Editing a minibinder against indolepyruvate oxidoreductase subunit beta

The target is indolepyruvate oxidoreductase subunit beta from Symmachiella, or possibly one domain of it.

Target sequence: MRSATLTSQSSVMFTGVGGQGILLAGDVLAAVALQAGLDVKKSEIRGLSRRFGSVWCQVRMAEEVHSPVCGEGAIDFLVSLEMQEGLRRLPYLNNNGTALINRLWIDSNGTSRSEPPPEFDELKYSNCLWLDGTETTHNAEQTRSLNFYMLGALSGILPFDESTWKAAIESVVQPRFLPANLEMFAAGSDAVLMHPATPRKPK

Starting binder, 78 residues: GSLTFEEVVKSLREDSGYYDEEEDKEEKELFQNTKDELGEFIKSLTFKNKDGKIIKRTYYAKKEDDDLKFYFIEDKEL

Backbone model:
């Protein structure tokens, strides 16, 4: 049976703002795929204009991966820790793709939470699962682990088993940060598995 | 010198042992459409080379005269 390249391959885009651990999330996913025996290529972009500028990472996983770059309409999953960056990248999703977006709106200054515009309506985005990872954080360690909440959510719809995810996280994360990261990972996994709109995992 | 996006992708594919001409064209076009969003950035590409080692290849990228130019910084084995 061919690997994920033709029928079960996954192309994932992580996005958000600087300081949210976007690149680390991509590193974890790449480690998961490598431990599962897949080929992986990853593309990272970090803008240089300001502290909280756009950051995104594309991770492609398959039996063979020919390019690390996905264009518009080419990714299966978009994972965004911030709403504006998530909406900006929605055109990258293919017609059957799913976006996992954390309900966090950061203003143009890059340091303050604010509200989405009054005209914003989540119901107009049928391909998005809106998650409350920011509302799950109760201390500074959990706030720094929001990326792991979103990785946990992603784990609920990707075909890798939990032991592979945990091994990959342990291989990438310094031991002192593991408790908070694993706690948030589990919370994200629970949130997406209980979400009524979650795509069913393949057998 | 500087490198074009096409040269960056070609180098990656040659070092990783794969090439797909049709996918290459699509990637070029879509990447060009995103270049106007960023004027200056760091681009890193991670891949497994022919020796089985995981390499992170990093470029400085800058928009110059409506073109996107890449300047090699380093390869790092992970």
């Amino acid at each position: 049976m061919r690997s994920a390249t033709l029928t079960s391959q996954s192309s994932v885009m992580f996005t958000g703002v600087g300081g949210q651990g976007i690149l680390l999330a991509g590193d974890v996913l790449a480690a998961v795929a490598l431990q599962a025996g897949l080929d992986v290529k990853k593309s990272e972009i970090r803008g240089l204009s300001r502290r909280f500028g756009s950051v995104w990472c594309q991770v492609r996983m398959a039996e063979e991966v020919h390019s690390p770059v996905c264009g518009e309409g080419a990714i299966d999953f978009l994972v965004s820790l911030e709403m504006q960056e998530g909406l900006r990248r929605l055109p990258y999703l293919n017609n059957n793709g799913t976006a996992l977006i954390n309900r966090l709106w950061i203003d143009s200054n890059g340091t303050s939470r604010s509200e989405p515009p009054p005209e914003f309506d989540e119901l107009k985005y049928s391909n998005c699962l809106w998650l409350d990872g920011t509302e799950t954080t109760h201390n500074a360690e959990q706030t720094r682990s929001l990326n792991f909440y979103m990785l946990g959510a992603l784990s609920g719809i990707l075909p890798f088993d939990e032991s592979t995810w945990k091994a990959a996280i342990e291989s990438v994360v310094q031991p002192r940060f593991l408790p908070a990261n694993l706690e948030m990972f589990a919370a994200g996994s629970d949130a997406v598995l209980m979400h009524p709109a979650t795509p069913r995992k393949p057998k | 010198g500087s490198l074009t996006f096409e040269e960056v992708v070609k180098s990656l594919r040659e070092d990783s042992g794969y090439y797909d001409e049709e996918e290459d064209k699509e990637e070029k076009e879509l990447f060009q459409n995103t270049k106007d969003e960023l004027g200056e950035f760091i681009k890193s590409l991670t891949f497994k080379n022919k020796d089985g080692k995981i390499i992170k290849r990093t470029y400085y990228a800058k928009k110059e005269d409506d073109d996107l130019k890449f300047y090699f910084i380093e390869d790092k084995e992970l």

Every structure and effect described here comes from a computer prediction, with nothing measured in the lab.

Round 1 makes the edit Y18P in a binder loop. Under Y18P, predicted affinity for the target goes down sharply. The tyrosine rests against target E64 and H66, while the proline variant cannot be placed on the target with any confidence. Proline removes the aromatic ring and restricts the backbone, and either could be the problem. The starting design remains the running best.

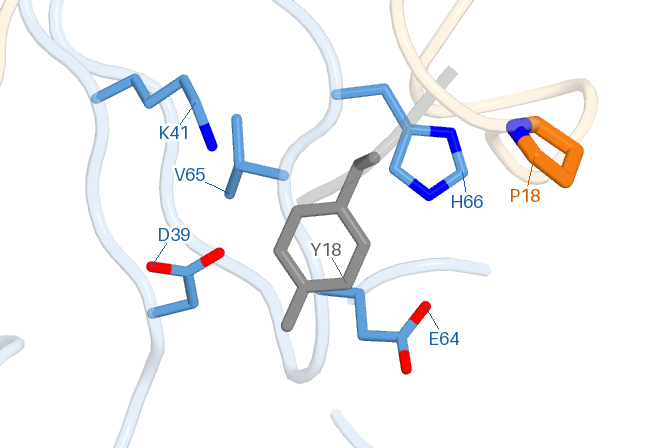
Y18P laid onto the earlier design's pose near target E64 and H66, with the old side chain in gray, the new one in orange and target residues in blue. The close-ups each come from a single predicted structure, whose polar contacts are dashed; some don't hold up in repeat predictions, and the text doesn't count them.

Round 2 tries E27A in the binder's second helix. The binder with E27A is a predicted hit comparable to the running best. The glutamate only grazes target S67 and V69, and the alanine sits against V69. The acid seems to contribute little here, and the edit is not kept.

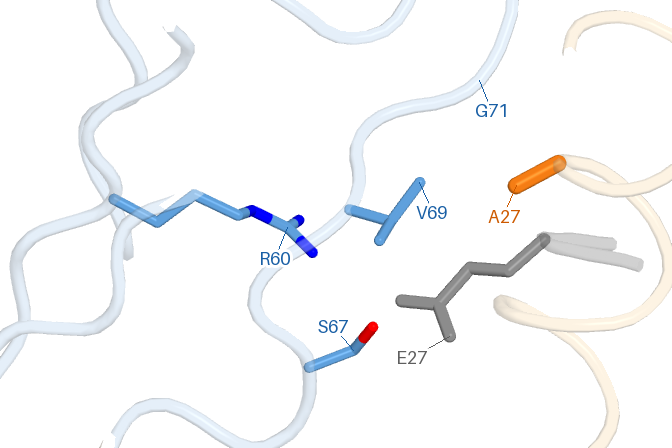
E27A with target S67, V69 and G71.

Round 3 brings K43L to the binder's first strand, which pairs with a target strand. Against the running best, K43L computes as positive for binding. The lysine hydrogen bonds to target S43 and leans on I45, whereas the leucine only brushes E44 and I45. A nonpolar side chain may be more comfortable beside an isoleucine, but these slight contacts do not explain the gain. K43L joins the running best.

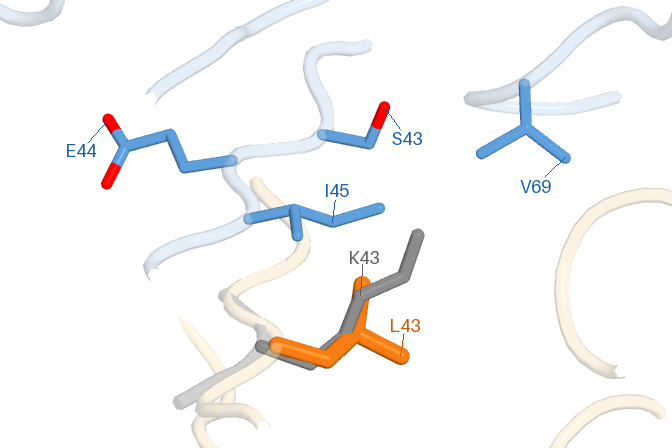
K43L with target S43, E44 and I45.

Round 4 changes the neighboring binder residue with I42R. The edit is likely neutral for binding the target, relative to the running best. Both residues form a backbone hydrogen bond with target R46 and lie against R46 and L48. The arginine brings a positive charge close to that of R46, at no evident cost, perhaps because the backbone pairing matters more. The isoleucine stays.

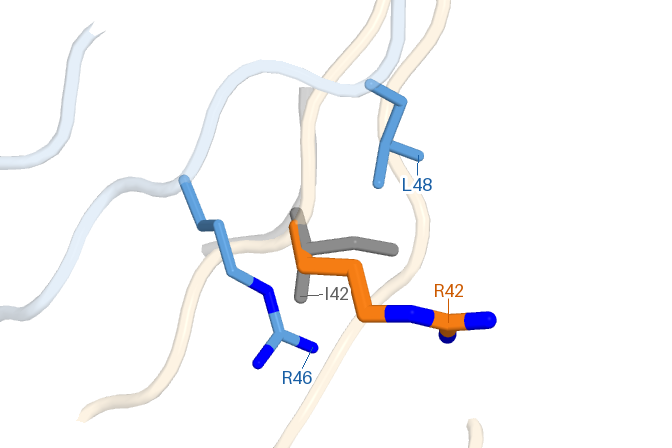
I42R with target R46 and L48.

Round 5 puts L38H in the binder's second helix. Carrying L38H, the binder is predicted to bind far worse than the running best. The leucine packs against target W56, while the histidine lies by G47 and S54 instead. Binder T34 also loses W56, and new contacts from binder L30 to W56 and binder Y18 to target S67 do not compensate. The tryptophan's broad ring probably favors a greasy partner here over a polar one, and the leucine is retained.

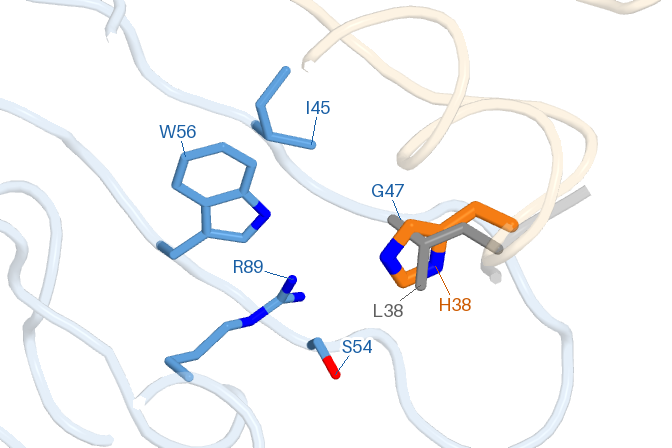
L38H with target I45, G47, S54 and W56.

Round 6 reverses a charge on the same helix with E26K. Incorporating E26K is not expected to alter affinity. Glutamate and lysine each make only glancing contact with target G71, so the charge probably has little to act on. The running best is unchanged.

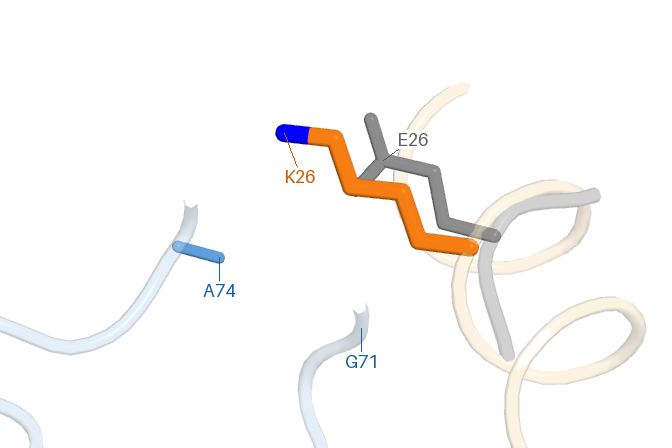
E26K with target G71 and A74.

Round 7 tests E40S at the start of the binder's first strand. Under E40S, modelled affinity holds steady. The glutamate lies against target L48 and shares a backbone hydrogen bond with it, while the serine just skims G47 and L48. This end of the strand pairing can apparently loosen without much penalty. The edit is set aside.

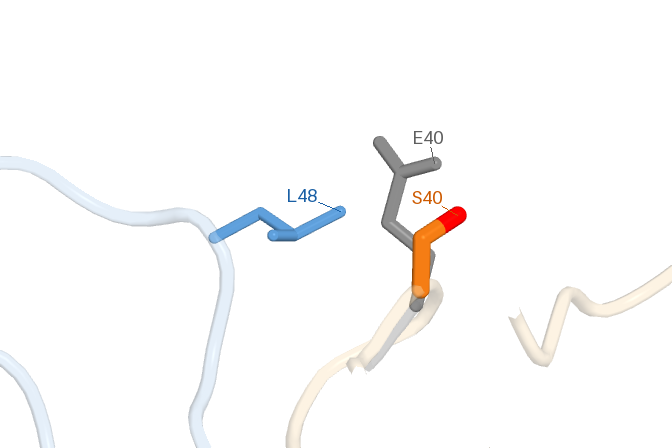
E40S with target L48.

Round 8 combines L45I/T46F farther along that strand. The binder with L45I/T46F is predicted to be a much weaker hit than the running best. Binder L45 sits on target S43 and P68, but the isoleucine meets K41 instead. Binder T46 forms a backbone hydrogen bond with target K42, which the phenylalanine loses as it packs against D27, A30 and K42.

The pose shifts, breaking the salt bridge from binder E23 to target R60, along with the contacts from binder E27 to target V69 and binder T34 to target I45. The bulky ring may pry the strands apart, though this round cannot separate the two edits. Neither is kept.

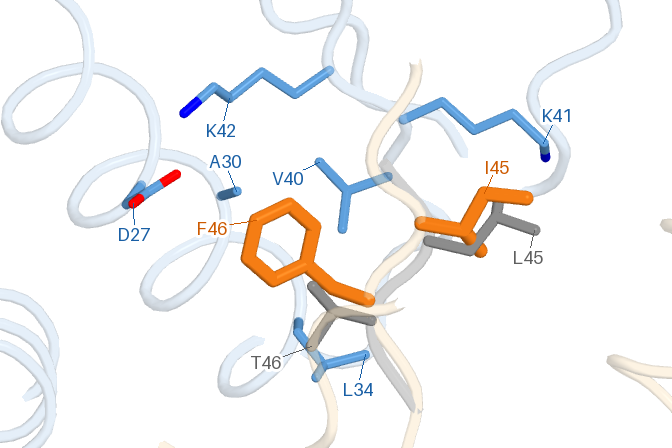
L45I/T46F with target D27, A30, K41 and K42, the old binder laid onto the new pose.

Round 9 pairs E27M/L30E on the binder's second helix. Compared with the running best, the computed outcome is positive for binding. In the running best, binder E27 hydrogen bonds to target S67 and packs against S67 and V69, and the methionine keeps only the V69 contact. At binder position 30, glutamate preserves the leucine's contacts with target V69 and Y92 and adds a hydrogen bond to Y92.

Methionine suits a valine neighbor, and glutamate can pack with its carbon stem while its tip accepts a bond from the tyrosine hydroxyl. Either or both could account for the gain. The running best now carries K43L/E27M/L30E.

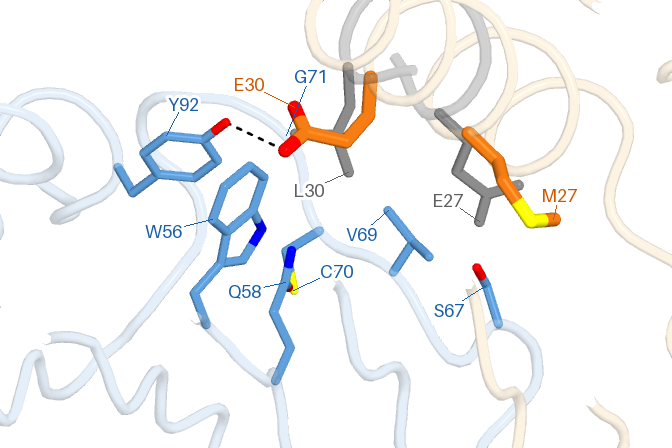
E27M/L30E with target W56, S67, V69 and Y92.

Round 10 edits the binder's first and second strands with S44A/Y60K. The pair is likely neutral for binding, relative to the running best. Alanine keeps the serine's packing and backbone hydrogen bond with target E44, a bond that needs no side-chain hydroxyl. Lysine lies against target L48 as the tyrosine does, presumably using its long carbon chain. Neither edit is adopted.

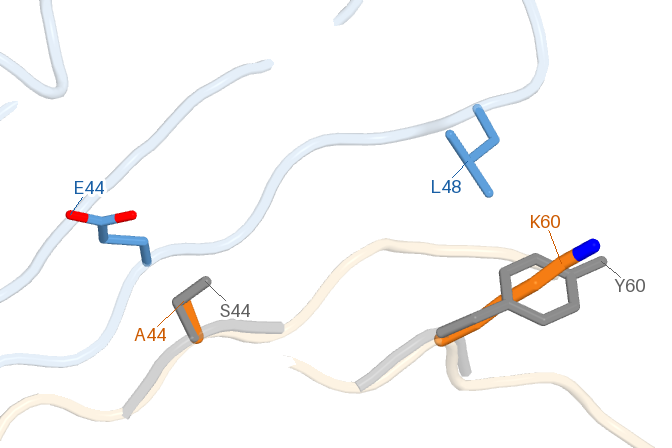
S44A/Y60K with target E44 and L48.

Round 11 tries Y19I/S44A. Carrying these edits, the binder is predicted to bind like the running best. Binder position 19, in a loop, has no lasting contact with the target as either residue, and A44 again pairs with target E44. A hydrogen bond appears between binder D20 and target H66 without a clear benefit, and the running best stands.

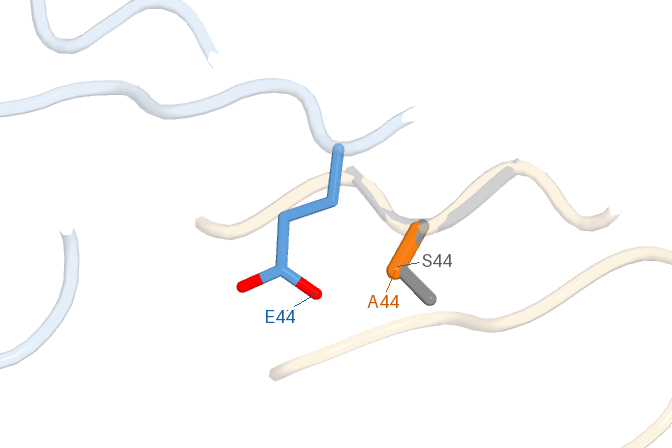
S44A, from Y19I/S44A, with target E44.

Round 12 makes E26D/S44A. Incorporating the pair should leave predicted affinity about where it is. Binder E26 lies at the fringe of target V69 and G71, while the shorter aspartate settles against G71. Binder A44 holds on to target E44, and binder L43 loses contact with target I45. These look like minor rearrangements, and the edits are dropped.

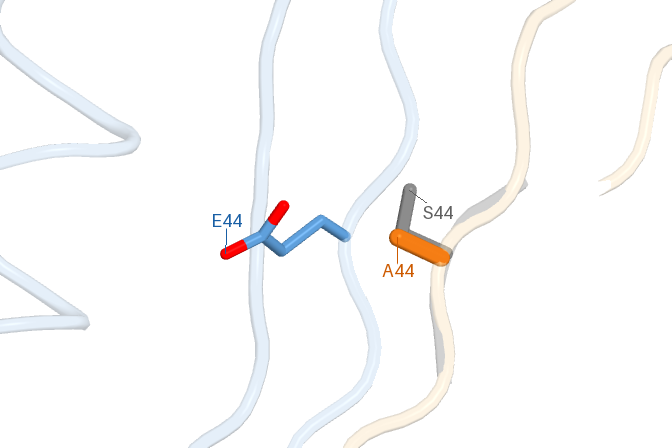
S44A, from E26D/S44A, with target E44.

Round 13 takes E26D alone. Under E26D, computed affinity stays level. The aspartate again rests on target G71, and binder E30 gains a hydrogen bond to target W56. Binder L43 again parts from target I45, so that loss does not depend on S44A and seems easily tolerated. The running best keeps E26.

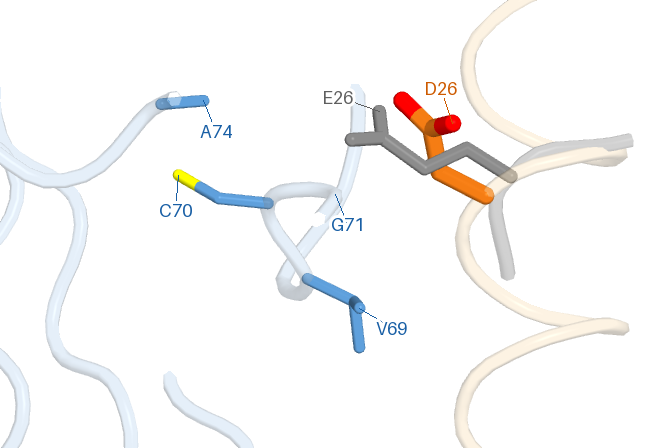
E26D with target V69, C70 and G71.

Round 14 joins E26D/N33K, both in the binder's second helix. This binder is a predicted hit on a par with the running best. The aspartate now only grazes target G71. Binder N33 has no consistent partner, whereas the lysine forms a salt bridge with target E72. Competition from water often makes surface salt bridges worth little, which may be the case here. The pair is not carried forward.

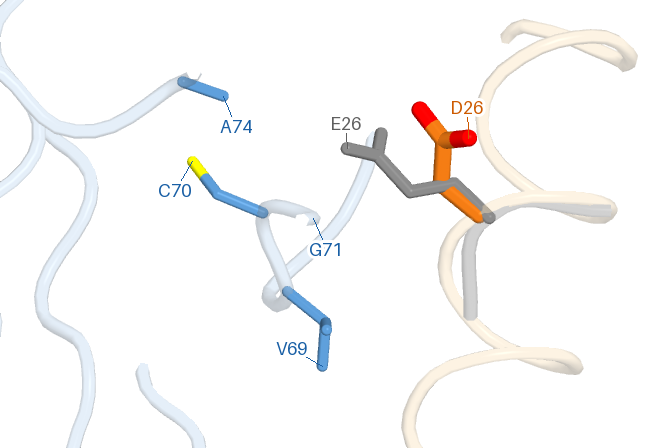
E26D, from E26D/N33K, with target V69, C70 and G71.

Round 15 places F41L/S44W in the binder's first strand. Set against the running best, the pair computes as negative for binding. Leucine contacts target I45 as the phenylalanine does. Tryptophan retains the serine's backbone bond and packing with target E44 and also reaches L23 and R46. Elsewhere, binder L38 gains target G47 and binder E40 makes a backbone bond with target L48, but binder T34 loses target I45.

The smaller leucine may cover I45 less well, or the tryptophan may crowd the paired strands. The contacts do not settle which, and both edits are discarded.

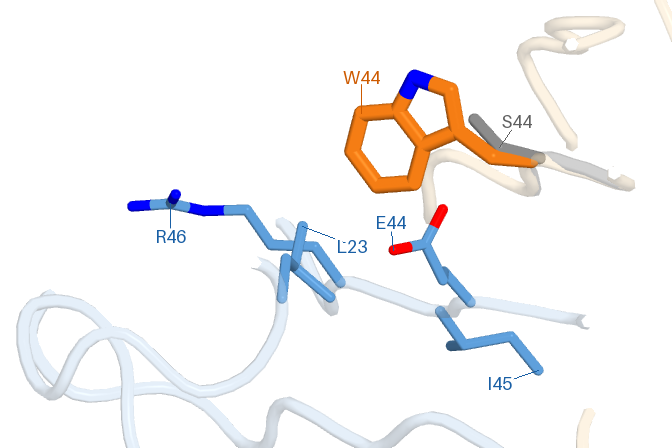
S44W, from F41L/S44W, with target L23, E44 and R46.

Round 16 tests T46Y on the same strand. T46Y is likely to be strongly detrimental to binding, relative to the running best. The threonine's backbone pairing with target K42 gives way to a different pose, in which the tyrosine hydrogen bonds to target D27 and K42 and packs against A30, V40 and K42. Together with the phenylalanine in round 8, this suggests that a large ring here finds new partners at the expense of the original arrangement. The threonine stays.

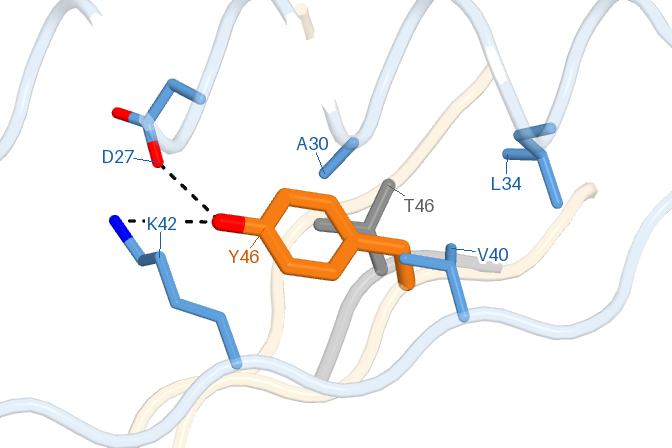
T46Y with target D27, A30, V40 and K42, the old binder laid onto the new pose.

Round 17 makes Y19I by itself. Carrying Y19I, the binder is expected to bind much like the running best. Neither side chain makes sustained contact with the target, which fits the flat result, and the edit is not kept.

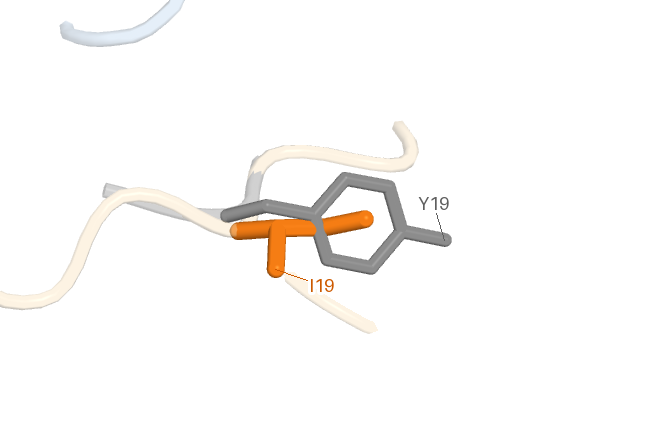
Y19I, with no target residue close enough to be drawn.

The best design overall is the one from round 9, carrying E27M/L30E/K43L. It is predicted to bind far better than the start, with a confidently modelled interface.

Final binder: GSLTFEEVVKSLREDSGYYDEEEDKEMKEEFQNTKDELGEFILSLTFKNKDGKIIKRTYYAKKEDDDLKFYFIEDKEL

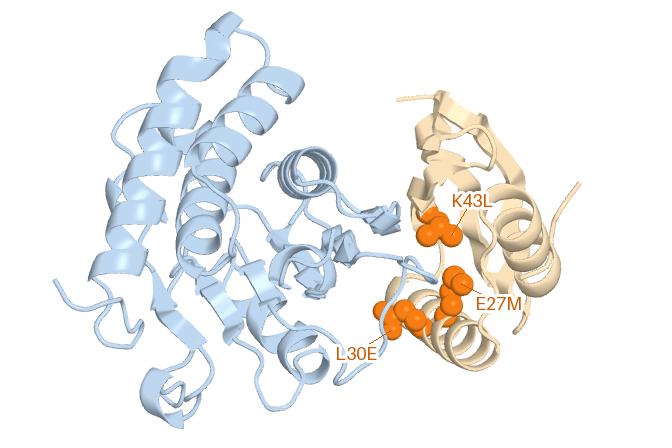
The final complex, with the target in pale blue, the binder in pale orange and the side chains that differ from the start as orange spheres.

For this target, the predictions favor a binder strand whose positions 42, 44 and 46 pair backbone to backbone with target R46, E44 and K42. Position 42 accepts isoleucine or arginine, 44 is comfortable with small serine or alanine, and 46 does best as threonine among the residues tried. Leucine is preferred to lysine at 43, while F41 and L45 supply nonpolar contacts with target I45 and P68.

On the binder's second helix, the predictions favor leucine at 38 against target W56, and the combination of M27 against target V69 with E30 hydrogen bonded to target Y92. Binder Y18 lies along target H66 and S67. Salt bridges from binder E23, E37 and K56 to target R60, R89 and E44 complete the interface, though no edit tests them directly. Binder positions 19, 26, 33, 40 and 60 tolerate the changes tried. The things to avoid, on these predictions, are proline at 18, histidine at 38, aromatic rings at 46 and the F41L/S44W combination.